User: The target is a sucrose phosphatase-like domain-containing protein from Oceanospirillales.

Target sequence: MPATPDDDQIRYLFTDVDDTLTTDGRLLPETLAALYQLEAAGIQVVPVTGGCAGWCDQMIRLWPVAAVIGENGAFYFDRDEAGRVEYHGWDSEQTRSERQQQLLALATQALQQVPQMQLAKDQPYRLADVALDYNQDVSGISAEQRDQVLALFHQAGAQARASSIHINAWLGDYSKQAMSERLLKQKFGLNDAAIQQQVAYVGDSANDEPMFAYLQHTFGVANIRPWLPDMTHHPRHILSANGGLGFNELAQKLYPHQH

Starting nanobody, numbered sequentially: QVQLVETGGGLVQPGGSLRLSCTASGFTFRDFAMNWVRQAPGKGLEWLSGIGKGDGKPYYVDSVKGRFTISRDNAKNTLYLQMNSLQPDDTAVYFCARRSGYGFGGSLYFAYWGQGTQVTVSS

A model of the two together, with the target as the first chain:
């Protein structure tokens, strides 16, 4: 396998958003410019995020991306041939709504046990999961209290994961990797061999491990290094810059300038 | 209850060496990756090194690679950091830290910290 990406082979770039496309919580102008340069080079970019559907709706409308996978793989948005945004989920709208109501009930139980937490302020914009804020707009929640809430969701059969600011919980046997595979096969029509040859992934943490295990062309931005001891599957390459600046470094390898 | 206790800090001249230890209790030590993090005066936390669970591999930030060596003794529930060629910029409080065991692929943040041990590099 090559030590660096071969831009003649890579036609699809799947990317984590927080601390991979963003730098210190912001999308920098040069990273937005890199997205347009990738589009102009014929490379299809797909953001893959735990972020809410509302944020994903903005991304698919405003960014030069082919699709957006949201809420840890609960769905993706794309555009049809007329340019209209379409939703693609795993289940009927009724089933998704019923599962979210179950998660909200569990979140209510969690808030009774740890009253200092709150629902994340973006909860009204979420379609499938729930998010509890333990470190964004609230403070003073211990690691033990956070782990207590994670256990409550796990004991109830939900998947749950903590970021640096939120606990996200969902019902269903889906993931970022599962939705990425579905999208690659159903939307882009790729078989397994083409996926391994043509698809790159870039991420920043242990949350990206399933994608690193799934694909051959894998990259970590520099801020992945503190996560490596906790990971079984590592990216093949580690970029030299953090966040969106590391994303820019990768993008330049995929669409080298003529001079 | 998870406890991490660092020892081995002190005053050392530039170019000198120190070996830090972190004794762990309240969890199955061998099942977790372990890390060293420092905080220099007036600065934020800086991850330096980590070592995977079991007989796991070591990892380093570029600035200490070649000078610092992380190791673990699972029989003694102890994490080590051998620091060689110390420079004044290495002056900091050094912490051992562990992530949470919950969630897919582990916690995104360090959940448990020791009290820290002071390292001062001064001529």
């Amino acid at each position: 396998m090559p030590a660096t990406p071969d831009d003649d082979q890579i036609r699809y770039l799947f990317t984590d958003v927080d601390d991979t496309l963003t730098t210190d919580g912001r999308l920098l102008p040069e990273t937005l410019a890199a997205l347009y340069q990738l589009e102009a080079a014929g490379i299809q970019v797909v953001p893959v995020t735990g972020g809410c559907a509302g944020w994903c709706d903005q991304m698919i409308r405003l960014w030069p991306v082919a699709a957006v996978i949201g809420e840890n793989g609960a769905f993706y948005f794309d555009r049809d041939e007329a340019g209209r945004v379409e939703y693609h989920g795993w289940d009927s709208e009724q089933t998704r709504s019923e599962r979210q109501q179950q998660l909200l009930a569990l979140a209510t139980q969690a808030l009774q046990q740890v009253p200092q937490m709150q629902l994340a302020k973006d909860q009204p914009y979420r379609l499938a999961d729930v998010a509890l804020d333990y470190n964004q707009d609230v403070s003073g929640i211990s690691a033990e209290q956070r782990d207590q809430v994670l256990a409550l969701f796990h004991q109830a059969g939900a998947q749950a994961r903590a970021s640096s600011i939120h606990i996200n919980a969902w019902l269903g046997d889906y993931s970022k990797q599962a939705m990425s595979e579905r999208l690659l096969k159903q939307k882009f029509g790729l078989n397994d061999a083409a996926i391994q040859q043509q698809v790159a992934y870039v991420g920043d943490s242990a949350n990206d491990e399933p994608m690193f295990a799934y694909l051959q062309h894998t990259f970590g931005v520099a801020n992945i290094r503190p996560w490596l001891p906790d990971m079984t599957h590592h990216p093949r390459h580690i970029l030299s810059a953090n966040g969106g600046l590391g994303f820019n470094e990768l993008a330049q390898k995929l669409y080298p300038h003529q001079h | 209850q998870v406890q991490l206790v660092e020892t081995g800090g002190g005053l050392v001249q530039p170019g000198g060496s120190l070996r830090l230890s972190c004794t762990a209790s309240g969890f199955t030590f061998r099942d977790f990756a372990m890390n060293w993090v420092r905080q220099a005066p007036g600065k934020g936390l800086e991850w330096l090194s980590g070592i995977g669970k079991g007989d796991g591999k070591p990892y380093y930030v570029d600035s200490v690679k070649g000078r610092f060596t992380i190791s673990r003794d699972n029989a003694k529930n102890t994490l080590y950091l051998q620091m060689n060629s110390l420079q004044p910029d290495d002056t900091a409080v050094y912490f051992c830290a562990r992530r949470s065991g919950y969630g897919f692929g582990g916690s995104l943040y360090f959940a448990y910290w020791g009290q820290g041990t002071q390292v001062t590099v001064s001529s």

All structures and effects discussed here come from computational prediction, not measurement. What does G52W in the binder's CDR2 do?

Model: Predicted affinity decreases sharply. Gly52 only grazes the target's Pro229, and with tryptophan the binder cannot be placed reliably. There is probably no room for so large a ring. The starting design remains the reference.

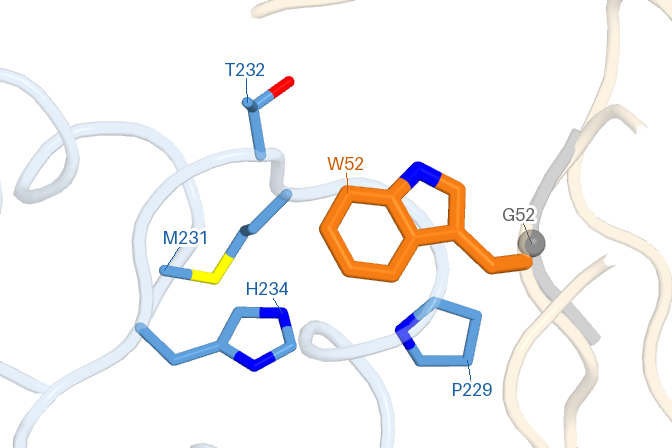
G52W near target Pro229, Met231, Thr232 and His234, with the old side chain gray, the new one orange and target residues blue. Throughout, dashed lines are the polar contacts of just the one model drawn; some don't hold up in repeat predictions, and the text doesn't count them.

User: What about S100L with Y112P, in CDR3?

Model: The pair comes out far behind. In the reference, Ser100 and Tyr112 both hydrogen-bond to the target's Asp147. Neither new side chain can do that, and proline may also distort the loop. The design has no dependable pose, and the two effects cannot be separated.

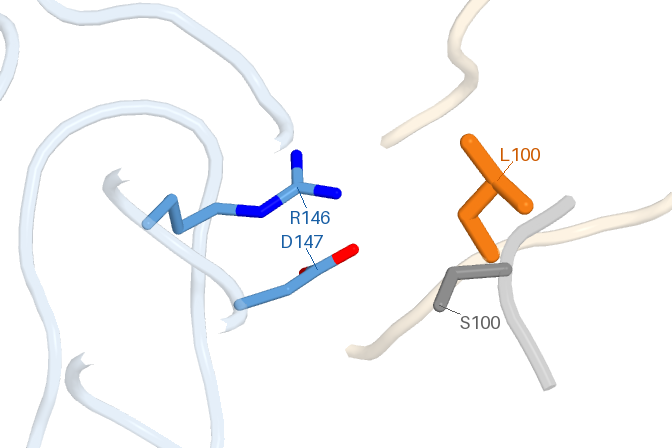
S100L beside target Arg146 and Asp147.

User: And G105F?

Model: It brings a large predicted loss. Gly105 in CDR3 has no consistent target contact, yet phenylalanine leaves the binding mode uncertain. The contacts don't explain this, though the loop may need glycine's small size or backbone freedom.

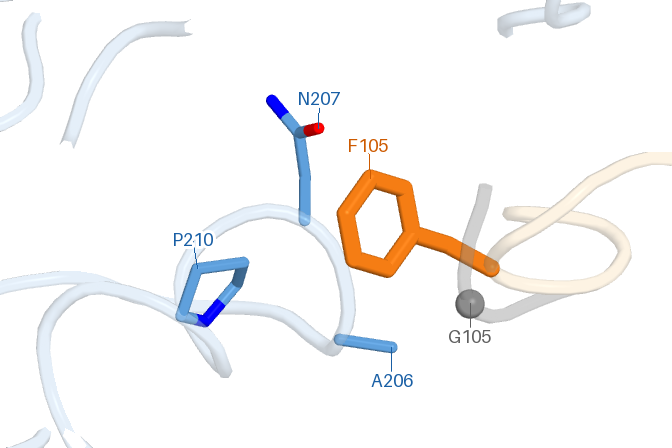
G105F with target Ala206, Asn207 and Pro210.

User: How does S100Y fare?

Model: It is predicted to be very damaging. Ser100 hydrogen-bonds to target Asp147, whereas the tyrosine design finds no convincing placement. Tyrosine retains a hydroxyl, but on a long, bulky side chain that may not fit here.

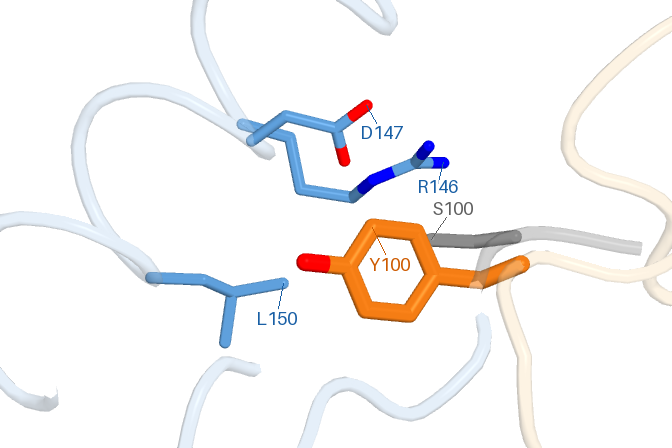
S100Y near target Arg146, Asp147 and Leu150.

User: What about S100D?

Model: Predicted affinity increases, and this design becomes the reference. The contacts offer no clear reason: serine's hydrogen bond gives way to a negative charge near the target's equally negative Asp147, and binder Tyr102 loses contact with target His154. The target's nearby Arg146 might offset the repulsion.

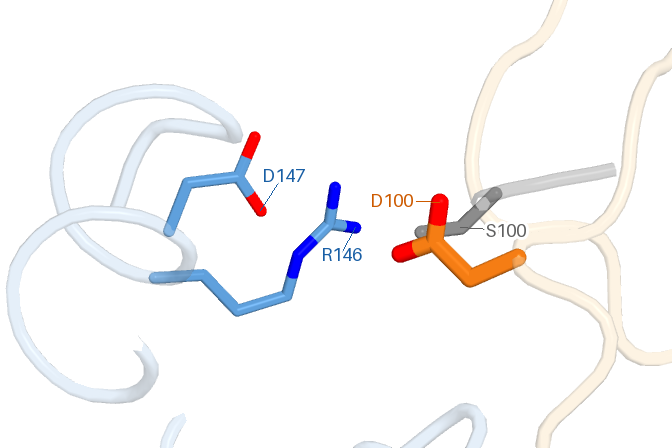
S100D beside target Arg146 and Asp147.

User: What does A111S do?

Model: It is predicted to be tolerated, without a gain, so the reference stands. Alanine and serine at this CDR3 position both merely brush target Arg146, and the added hydroxyl seems to contribute little.

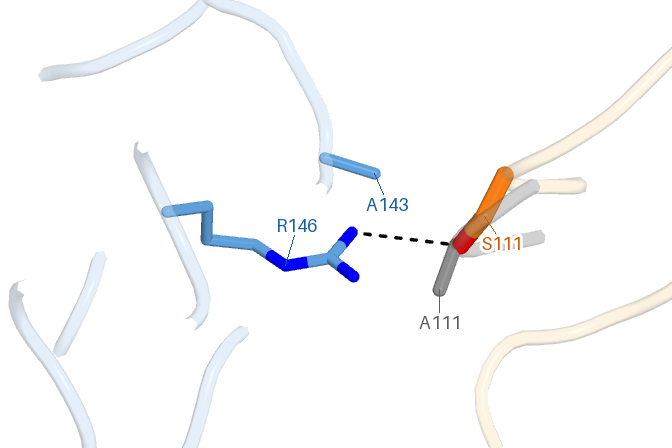
A111S with target Ala143 and Arg146.

User: And R99A, in the same loop?

Model: This design comes out behind. Arg99 forms a salt bridge with target Asp230, hydrogen-bonds to the backbone of target Pro226, and lies against target Trp227 and Asp230. Alanine keeps only a faint contact with Asp230, presumably because it lacks both reach and charge.

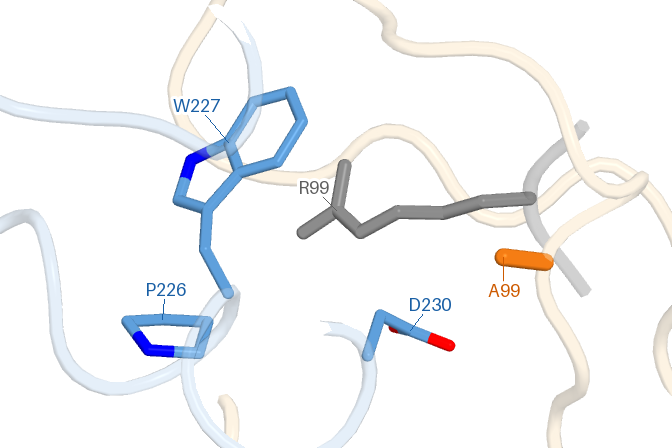
R99A facing target Pro226, Trp227 and Asp230.

User: How about Y109N?

Model: Predicted affinity is essentially unchanged, and the mutation is not kept. Tyr109 in CDR3 rests against target Ser164, which asparagine hardly reaches. The ring's packing therefore appears dispensable.

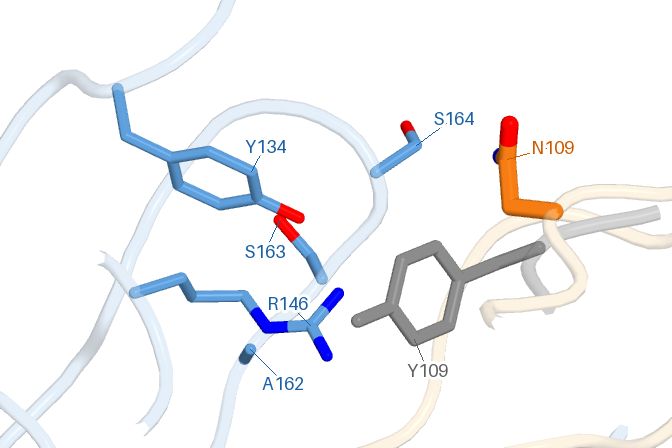
Y109N near target Tyr134, Arg146 and Ala162 to Ser164.

User: What happens with R99Y and S107N together?

Model: The predicted loss is large. Tyr99 still lies against target Trp227 and Asp230, but arginine's salt bridge and hydrogen bond are gone. Binder residue 107 stays in light contact with target Trp227, trading Asn223 and Pro226 for Asp19 and Ser164. Losing arginine's polar interactions is a plausible cause, although S107N may contribute.

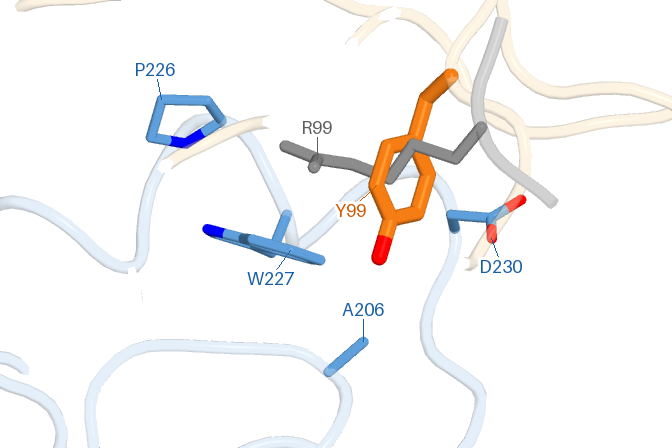
R99Y with target Ala206, Pro226, Trp227 and Asp230.

User: And Y112F?

Model: It comes out level in the prediction, so tyrosine stays. In this reference, Tyr112 leans on target Ala143, while phenylalanine makes no lasting contact. Neither that packing nor the hydroxyl seems to matter much in this setting.

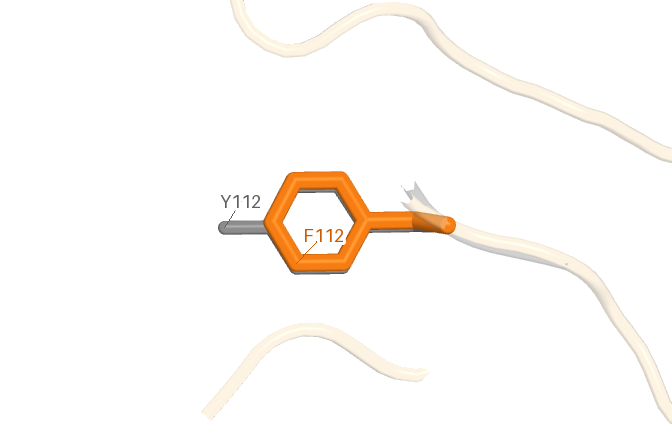
Y112F, with the old binder laid onto the new pose and no target residue close enough to draw.

User: What does G103V do?

Model: It is predicted to be advantageous and joins S100D in the reference. Gly103 in CDR3 only skims target Trp227, whereas valine sits against target Ser163. Its compact, branched side chain may fill empty space or steady the loop.

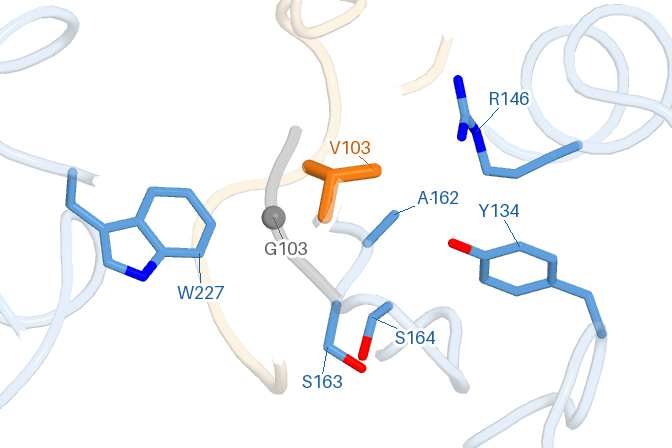
G103V near target Ala162, Ser163, Ser164 and Trp227, with the old binder laid onto the new pose.

User: What about G101P combined with Y109N?

Model: The pair gives a predicted gain, and both mutations enter the reference. Binder residue 101 has no stable target contact before or after. Asn109 still meets target Ser164 but lacks tyrosine's hydrogen bond to target Arg146.

Elsewhere in the binder, Tyr102 regains its contact with target His154, and Tyr112 its hydrogen bond to target Asp147. Asp100 loses a salt bridge it had with target Arg146, and Val103 no longer rests on target Ser163. Proline may stiffen CDR3 in a useful shape, but it is not tested alone, and Y109N was neutral only in an earlier reference, so the credit belongs to the pair.

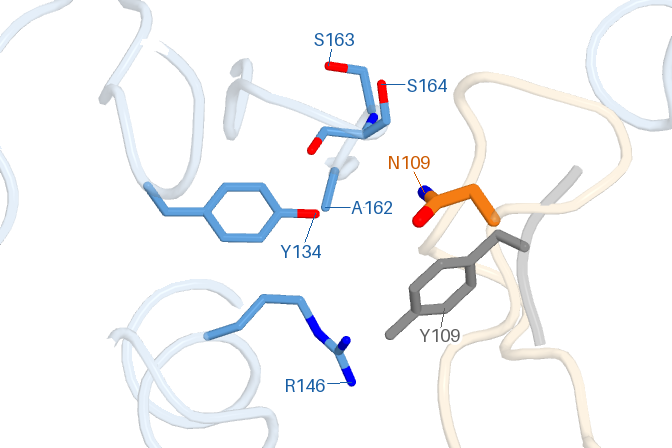
Y109N among target Tyr134, Arg146 and Ala162 to Ser164.

User: How do R99L and V103L fare together?

Model: Predicted affinity decreases steeply. Leu99 keeps contact with target Trp227 but loses the bonds to Pro226 and Asp230. Val103 fits against target Arg146 and Ala162, whereas leucine makes only glancing contacts with these and their neighbors.

Binder Tyr102 and Phe104 also lose their backbone hydrogen bonds to target Ala162 and Ser164, and Tyr102 leaves target His154. Binder Asp100 regains its bridge to Arg146 but approaches the like-charged Asp147. The loop seems to loosen from the target's strand, though neither mutation can be blamed alone.

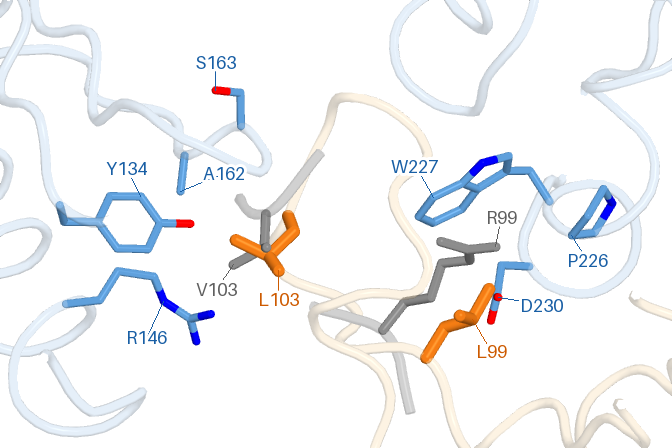
V103L and R99L with target Arg146, Ala162, Pro226, Trp227 and Asp230.

User: What does A111S do in the current reference?

Model: Predicted affinity holds steady, and alanine is retained. Ala111 already hydrogen-bonds to target Arg146 through its backbone. Serine bonds to the same residue, apparently with no net benefit, while binder Asp100 ends up near the negative charge of target Asp147.

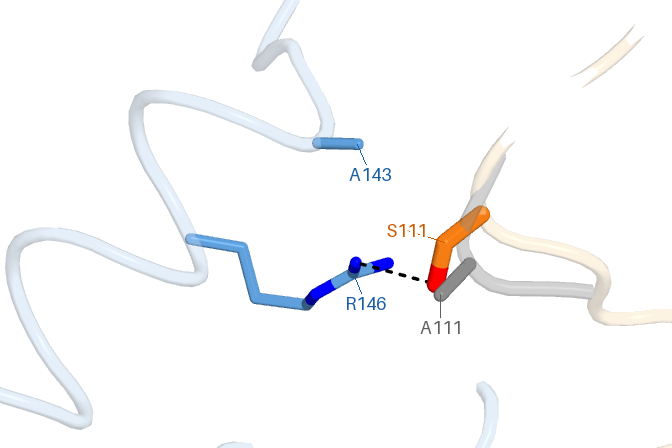
A111S beside target Ala143 and Arg146.

User: Which design is best overall, and what does this target want from a binder?

Model: The design carrying S100D, G101P, G103V and Y109N comes out far ahead of the start, with a confidently predicted interface.

Its sequence: QVQLVETGGGLVQPGGSLRLSCTASGFTFRDFAMNWVRQAPGKGLEWLSGIGKGDGKPYYVDSVKGRFTISRDNAKNTLYLQMNSLQPDDTAVYFCARRDPYVFGGSLNFAYWGQGTQVTVSS

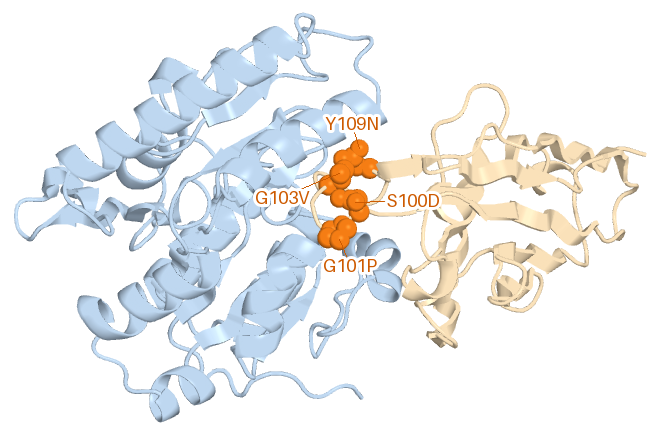
The whole final complex, with the target pale blue, the binder pale orange and side chains that differ from the start as orange spheres.

The predictions favor a binder that holds two patches. At the target's helical stretch from Arg225 to Asp230, they favor arginine at binder position 99, which combines reach, positive charge and hydrogen bonding. The binder's Ala33, Trp47, Tyr59 and Ser107 add packing, while its Asp62 side chain and Tyr60 backbone engage target Arg225.

At the target's Arg161 to Ser164 segment and neighboring helix, binder Tyr102 and Phe104 supply aromatic packing and backbone hydrogen bonds. Around them, the predictions favor aspartate at 100, valine at 103, and Pro101 together with Asn109. Binder positions 111 and 112 bond to target Arg146 and Asp147, but tolerate conservative mutations in the designs tried.

The predictions disfavor replacing the binder's Arg99, putting large aromatics in place of Gly52 or Gly105, and tyrosine at 100. Leucine at 100 or 103, asparagine at 107 and proline at 112 are suspect too, though each appears only within a damaging pair.